A tyrosine on one of the target's strands lay at the heart of the site, with a binder helix resting against it. The target was a Bet v I/Major latex protein domain-containing protein from Pteridaceae, possibly a single domain of it, and the binder was a 71-residue minibinder.

Target sequence: MTRPCLRCLLLQTKTNEYEGQFKCKVSARRLWRSIVQDAHHSLPNAVPKCIACVEYDGPPAQPGSLRILYYQRDYAIRISKENALDRLVLATKEKFLEVDHDSFRVKIEVVEGGYIGSMVKSYNYIIQFIEGDEPDTCTVHWKVEYKALSQKLKLKMAAMLEEVIPLSIKGIEAYLLSNNEYR

Starting binder: MKTLEELMKEFKKTPFYKQALRVFKFKVKYENAKRLKKGLPPLSKKEQKEIWIKTVKEYGGEELAEELRKE

Predicted starting complex, target first:
């Protein structure tokens, strides 16, 4: 019987990725203006049960600027219980790493809060909005790169991201379809 | 039935109190910034109290928020 080699053990701890593509019945420009440029208004209104408010430190949607998502009480409690965390997730602090206003692409690092320290030691995400073939449509490309604290937490992160990210996109789409903001 | 003072004392011991203060301060700051850009006056004391009561309802519960409204 062969021993697990160090290379196999190291591969089990490598950076993990989530990728998804989602068709939306709103334009890429509307999503960019709402989610990336104006999140302090759009997110609390699109996902009011989750996000209480969004604070900026620096100009929105510029490399180096910070954005802090403050969560609602019931959401923070539910996430802690559902993931068996030993702490409440009350906020997530995000840093804009890359912002391309022409291609509607943003790369963001979670610098503290969220799942940092409880499930992962690093968490970055990239979103790009690509205008669709039909008017007022687009495809949302969403990629997450994370380093889970353990193999068990890697599987838990993967399952959670498969559930949460599509729901987040659907909530934002529904909000924008219900009004004329950011047209 | 607990008094406003008793409810607030209990709330201040939770991590939700500091969160409520941060959320309240920021909501006021951003609303005032929007008003300034539109040439409107900043939030009145009454308008700020309403934001505070709403924030306390979210983080401290309905009973505390109802007692604050009576004040």
């Amino acid at each position: 019987m062969t021993r697990p080699c160090l290379r196999c053990l190291l591969l089990q701890t490598k950076t993990n990725e989530y990728e998804g593509q989602f068709k939306c019945k709103v334009s890429a420009r509307r999503l960019w203006r709402s989610i990336v440029q104006d999140a302090h208004h759009s997110l609390p209104n699109a996902v009011p049960k989750c996000i209480a408010c969004v604070e900026y430190d620096g100009p929105p949607a510029q490399p180096g600027s910070l954005r802090i998502l403050y969560y609602q009480r019931d959401y923070a409690i539910r996430i802690s219980k559902e993931n068996a965390l030993d702490r409440l997730v009350l906020a997530t602090k995000e840093k804009f790493l890359e912002v391309d206003h022409d291609s509607f692409r943003v790369k963001i690092e979670v610098v503290e809060g969220g799942y940092i320290g409880s499930m992962v030691k690093s968490y970055n995400y990239i979103i790009q909005f690509i205008e669709g073939d039909e008017p007022d449509t687009c495809t949302v490309h969403w990629k997450v790169e994370y380093k889970a604290l353990s193999q068990k937490l890697k599987l838990k992160m993967a399952a959670m991201l498969e559930e949460v990210i599509p729901l987040s996109i659907k909530g934002i789409e529904a909000y924008l379809l219900s009004n004329n903001e950011y047209r | 039935m607990k008094t406003l003072e008793e409810l607030m004392k209990e709330f201040k011991k939770t991590p939700f109190y500091k969160q409520a203060l941060r959320v309240f301060k920021f909501k006021v700051k951003y609303e005032n910034a929007k008003r300034l850009k539109k040439g409107l006056p900043p939030l009145s004391k009454k308008e700020q109290k309403e934001i505070w009561i709403k924030t306390v309802k979210e983080y401290g519960g309905e009973e505390l928020a109802e007692e604050l409204r009576k004040e």

All structures and effects on binding were computed from a model's assessment of the interface, not measured.

In the starting design, binder helix 2 placed Q19, R22 and V23 against that tyrosine, target Y70. Along the same helix, F16 met target R73, I77, L88 and L90, F26 lay on the target strand from C53 to E55, and Y30 reached target H40. Binder helix 3 added E58 and Y59 near target Q72. Each trial edited the incumbent, meaning the best design up to that point.

## Trial 1: A33Q

With A33Q in helix 2, the binder was predicted to bind better, and the variant became the incumbent. Neither alanine nor glutamine made a steady contact with the target, so the contacts did not explain the gain.

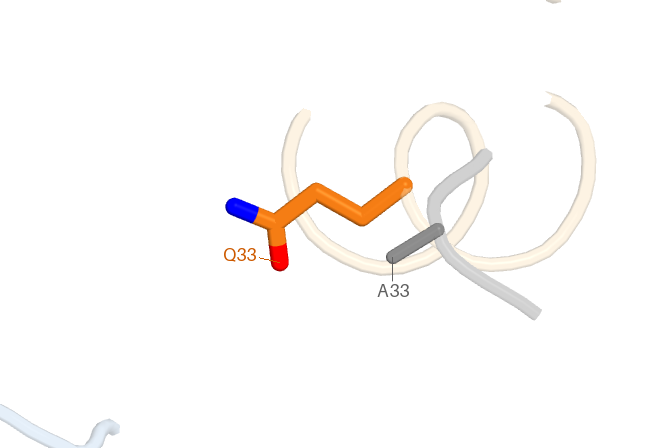
A33Q, with the old side chain in gray and the new in orange; target residues, blue in the close-ups, are too distant to be drawn here. In every panel, a dashed line is a polar contact in that particular model; a bond that most other predictions lack is treated as absent in the text.

## Trial 2: Y30W

Y30W, also in helix 2, left predicted affinity about the same and was not kept. Tryptophan rested against target H40 as tyrosine had, which suggested that either aromatic side chain could cover the histidine and that the extra bulk added little.

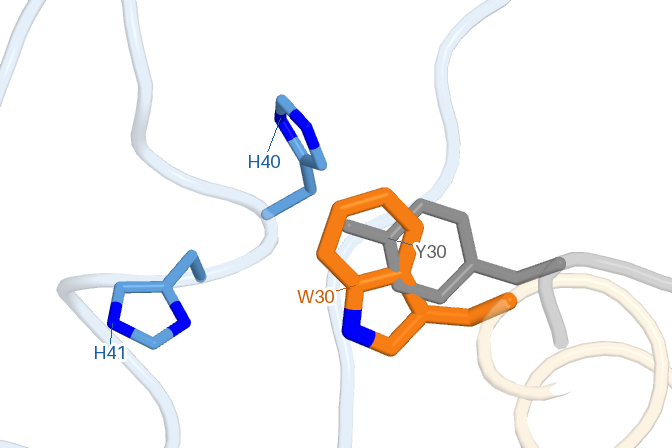
Y30W with target H40 and H41.

## Trial 3: Y30L

Predicted affinity decreased with Y30L, so the incumbent retained Y30. Where tyrosine had packed against target H40, leucine only grazed it. Leucine is shorter and has no flat ring, so reach or an aromatic face probably mattered more here than hydrophobicity alone.

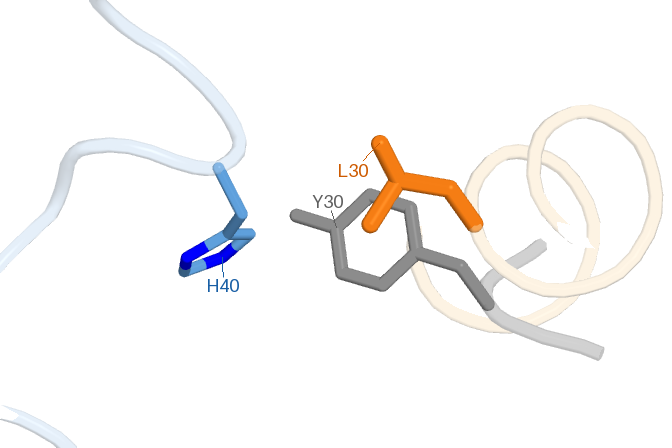
Y30L with target H40.

## Trial 4: Y59E

Y59E, in helix 3, was predicted to bind far worse and was discarded. The tyrosine had hydrogen-bonded to the backbone of target Y71 and lain against Q72 and R73. With glutamate, the binder could not be placed reliably. A short, charged side chain was apparently a poor substitute for that packing, even with a target arginine nearby.

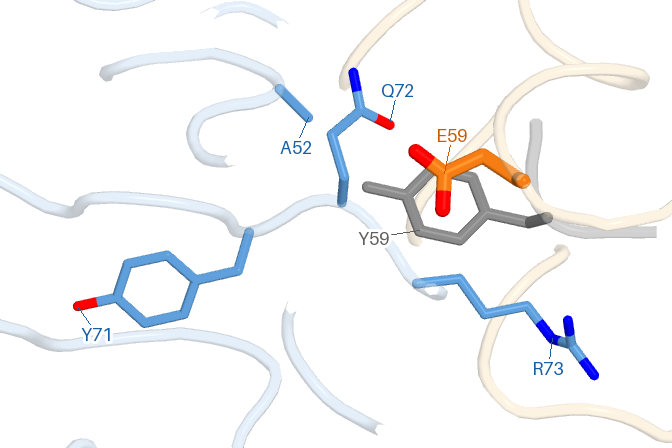
Y59E with target A52, Y71, Q72 and R73.

## Trial 5: F24A

F24A increased predicted affinity and joined A33Q in the incumbent. This helix 2 position had no lasting contact with the target before or after the edit. Removing a bulky ring may have changed how the binder's helices settled together, but the contacts offered no explanation.

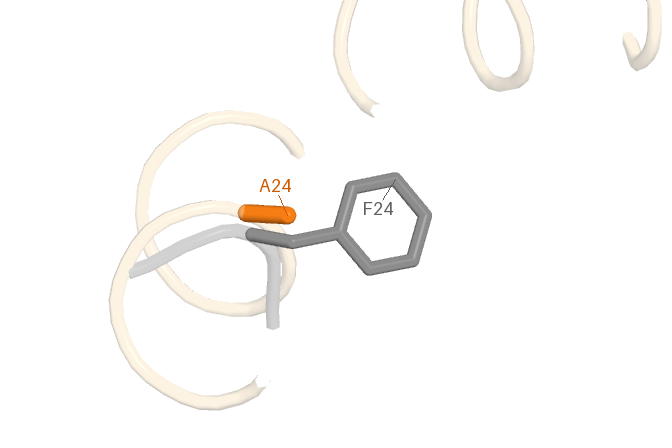
F24A, with no target residue near enough to be drawn.

## Trial 6: E58F

E58F, in helix 3, brought a large decrease in predicted affinity and was dropped. In the incumbent, the glutamate leaned on target Q72 and hydrogen-bonded to the backbone of R73. Phenylalanine, whose side chain cannot form that bond, only brushed those residues. A nonpolar ring seemed ill suited to this polar patch.

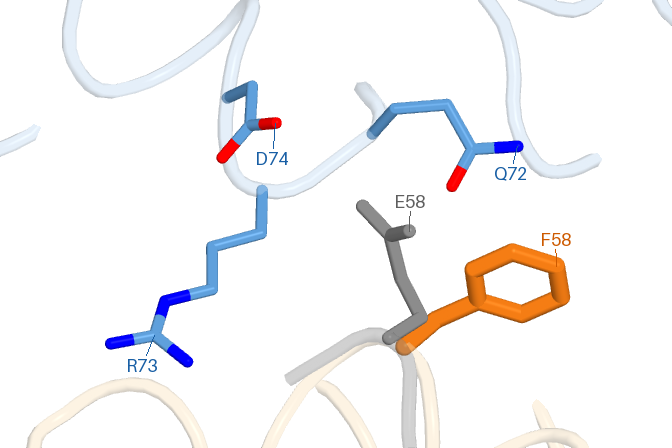
E58F with target Q72, R73 and D74.

## Trial 7: F16D

The F16D variant was predicted to bind far worse, and F16 stayed. From helix 2, the phenylalanine had nestled against target R73, I77, L88 and L90, a largely hydrophobic group. Aspartate left the complex without a dependable arrangement, plausibly because it removed the ring and offered a charge to nonpolar side chains.

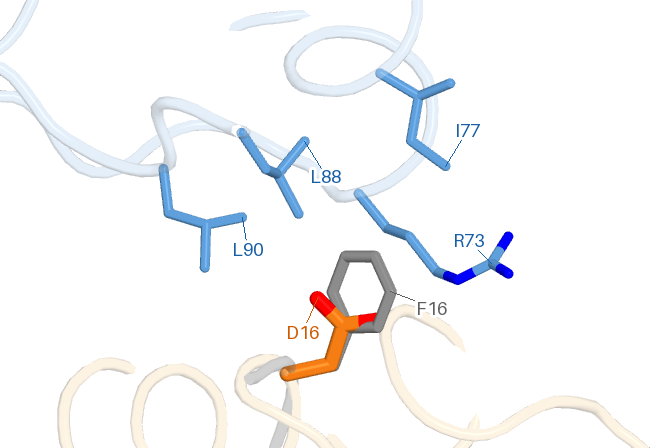
F16D laid onto the earlier design's pose, with target R73, I77, L88 and L90.

## Trial 8: Y59L

Predicted affinity decreased sharply with Y59L, which was not carried forward. The tyrosine had bonded to the backbone of target Y71 and packed along Q72 and R73, whereas the leucine variant had no convincing placement. Hydrophobic character alone was evidently insufficient, and leucine's shorter, branched shape may have fitted this surface poorly.

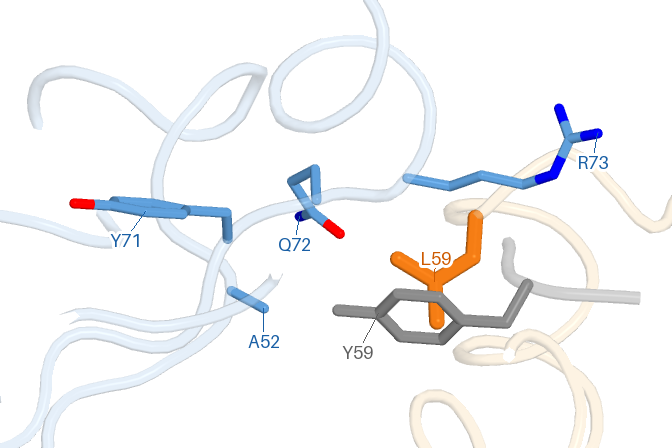
Y59L laid onto the earlier design's pose, with target A52, Y71, Q72 and R73.

## Trial 9: F16N

F16N was predicted to bind far worse, leaving the incumbent unchanged. As with aspartate, the binder's position became uncertain once the ring against target R73, I77, L88 and L90 was gone. Asparagine is neutral, so charge alone could not account for both results. The likelier common cause was the loss of a large hydrophobic side chain.

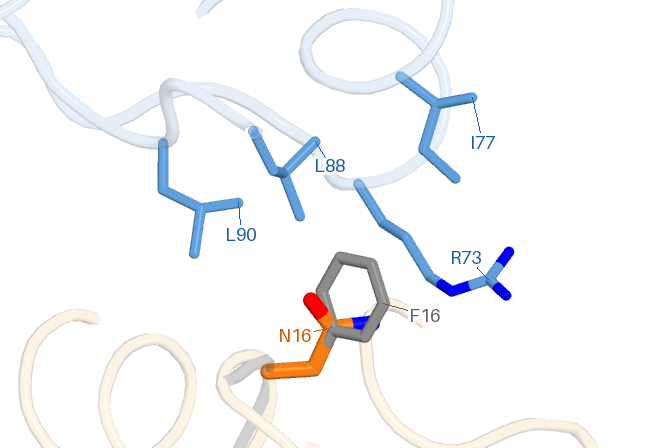
F16N laid onto the earlier design's pose, with target R73, I77, L88 and L90.

## Trial 10: F26I

With F26I in helix 2, predicted affinity increased, and the edit was carried forward alongside A33Q and F24A. Phenylalanine had lain along target C53, V54 and E55. Isoleucine kept C53 and E55 but exchanged V54 for Y70, and binder Y30 gained a hydrogen bond to the backbone of target Y56. The smaller aliphatic side chain may have seated the helix better against the target's strands.

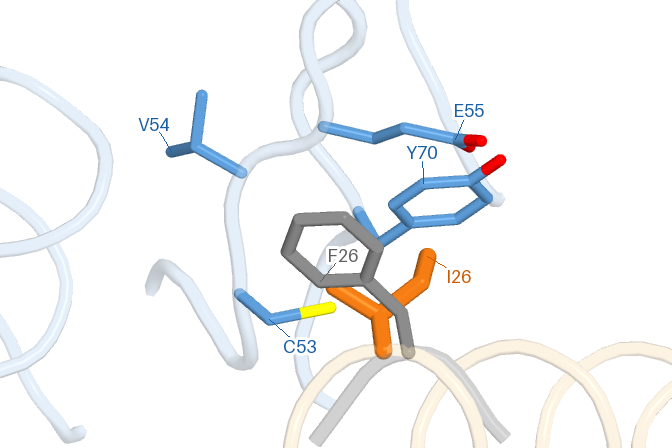
F26I with target C53, V54, E55 and Y70.

## Trial 11: Y59M

The Y59M variant was predicted to bind about as well as the incumbent, which kept Y59. Methionine preserved the packing against target Q72 and R73 without the hydrogen bond to Y71. Elsewhere, binder Q19 gained contact with target Y70, and binder E58 lost its bond to the backbone of target R73.

A flexible, unbranched chain could perhaps follow this surface where leucine could not, although leucine had been tried before F26I was in place. The tyrosine's hydrogen bond appeared dispensable.

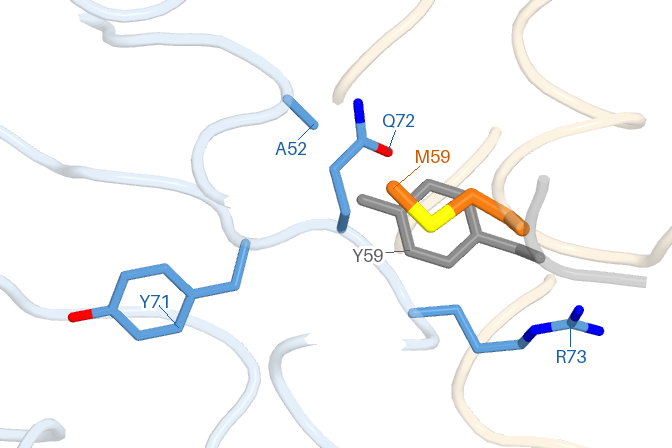
Y59M with target A52, Y71, Q72 and R73.

## Trial 12: E58Q

E58Q greatly decreased predicted affinity and was set aside. Glutamate had contacted target Q72 and R73 and hydrogen-bonded to the R73 backbone. The variant docked differently, with glutamine only skimming target C53, V54 and E55. Since the side chains are similar in size, the negative charge near target R73 may have helped orient the binder, which would also fit the result for E58F.

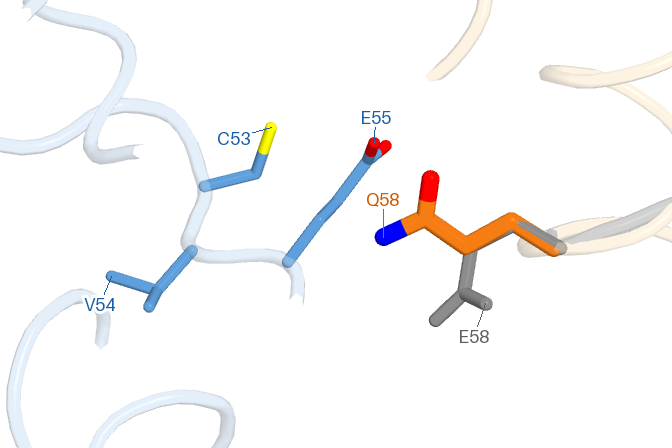
E58Q with target C53, V54 and E55, the old binder laid onto the new pose.

## Trial 13: I26H

The binder was predicted to bind worse with I26H, so I26 remained. Histidine touched target C53, V54 and E55, as phenylalanine once had, and added a hydrogen bond to the V54 backbone. However, it gave up isoleucine's contact with target Y70, and binder Y30 lost its bond to target Y56. The new polar contact apparently did not make up for the aliphatic packing.

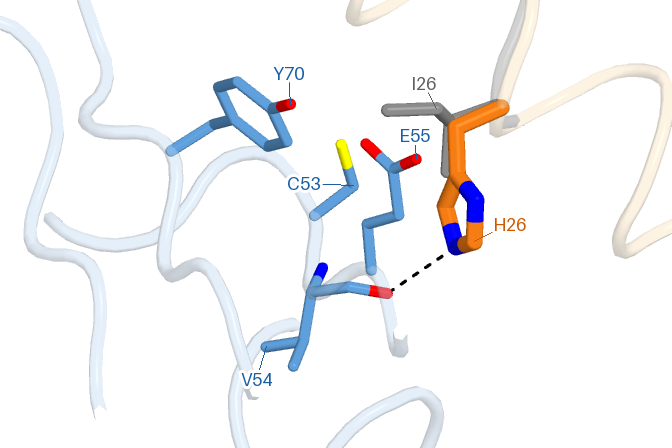
I26H with target C53, V54, E55 and Y70.

## Trial 14: R22N

R22N, in helix 2, caused a large decrease in predicted affinity and was rejected. In the incumbent, arginine formed a salt bridge with target E55 and lay against Y70. Asparagine instead hydrogen-bonded to target Q72, with the binder in a different orientation. It probably lacked both the reach and the positive charge to hold the earlier arrangement.

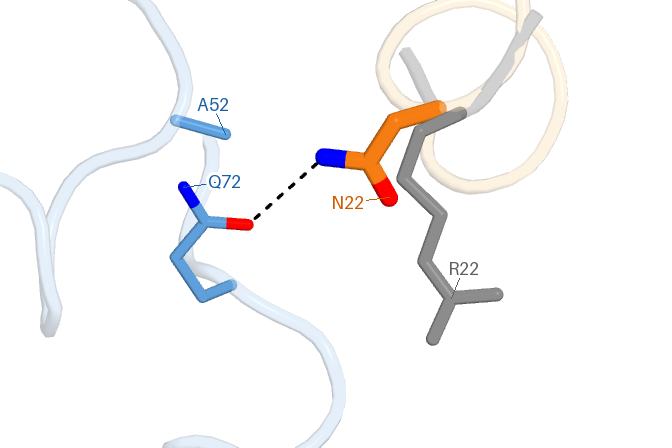
R22N with target A52 and Q72, the old binder laid onto the new pose.

## Trial 15: I26L

Predicted affinity was essentially unchanged by I26L, and the incumbent stood. Like isoleucine, leucine met target C53, E55 and Y70. Binder Q19 gained packing against target Y70, while binder Y30 lost its bond to the target Y56 backbone. This suggested that aliphatic contact with Y70, more than that hydrogen bond, distinguished the favored residues at position 26.

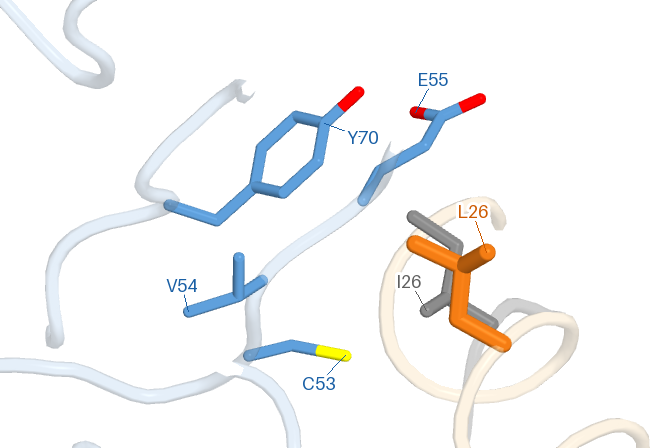
I26L with target C53, V54, E55 and Y70.

## Trial 16: Y59T

With Y59T, the binder was predicted to bind far worse, and the edit was not kept. Threonine made only glancing contact with target R73, losing the tyrosine's packing on Q72 and its bond to Y71. Binder E58 also lost its hydrogen bond to the target R73 backbone. Threonine was probably too short to span the gap from helix 3.

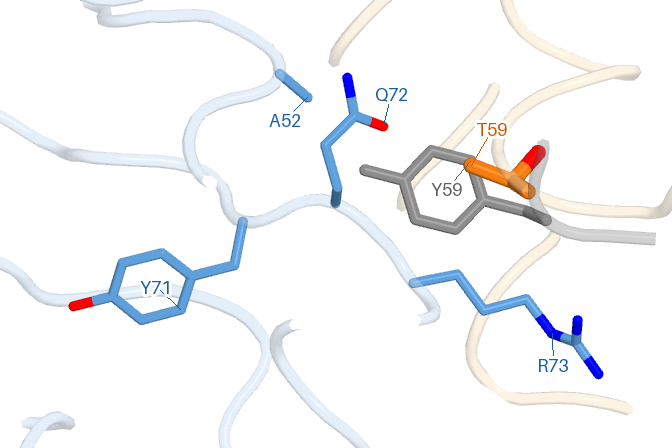
Y59T with target A52, Y71, Q72 and R73.

## Trial 17: Y59W

Y59W decreased predicted affinity, so tyrosine was retained. Tryptophan spread across target Y71, Q72, R73 and L90 but made no hydrogen bond to the Y71 backbone. Helix 2 paid a price: binder F16 lost contact with target L90, Q19 its bond to target Y71, and V23 its contact with target Y70. The larger ring seemed to gain its own contacts by displacing its neighbors.

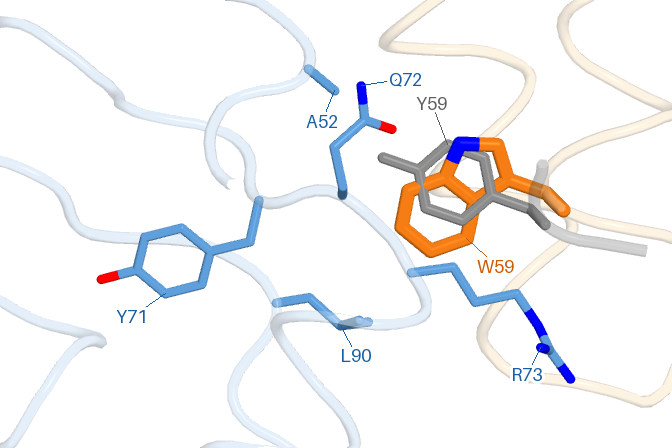
Y59W with target A52, Y71, Q72, R73 and L90.

## The final design

The best design overall carried F24A/F26I/A33Q. It was predicted to bind far better than the starting design, and its interface was modelled with confidence.

Final binder: MKTLEELMKEFKKTPFYKQALRVAKIKVKYENQKRLKKGLPPLSKKEQKEIWIKTVKEYGGEELAEELRKE

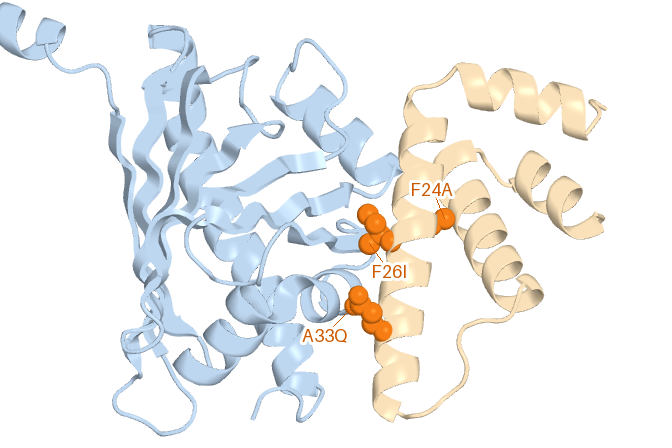
The whole final complex, with the target in pale blue, the binder in pale orange and the side chains of F24A/F26I/A33Q as orange spheres.

## What the target wanted

On binder helix 2, the predictions favored a large hydrophobic residue, F16, against target I77, L88 and L90, and a long cationic one, R22, beside target E55 and Y70. Position 26 did best with isoleucine or leucine reaching target Y70, and position 30 with an aromatic ring on target H40. Binder Q19, bonded to the backbone of target Y71 and L90, and binder V23, against target A52, C53 and Y70, also formed part of the interface but were never varied. Binder A24 and Q33 were favored for reasons the contacts did not reveal.

On helix 3, the predictions favored glutamate at 58 and a side chain at 59 able to lie along target Q72 and R73, with tyrosine and methionine about equal.

The changes most to avoid, by these predictions, were small polar residues at 16, asparagine at 22, neutral replacements at 58, and glutamate, leucine or threonine at 59. Histidine or phenylalanine at 26, leucine at 30 and the bulkier tryptophan at 59 carried smaller but clear predicted costs.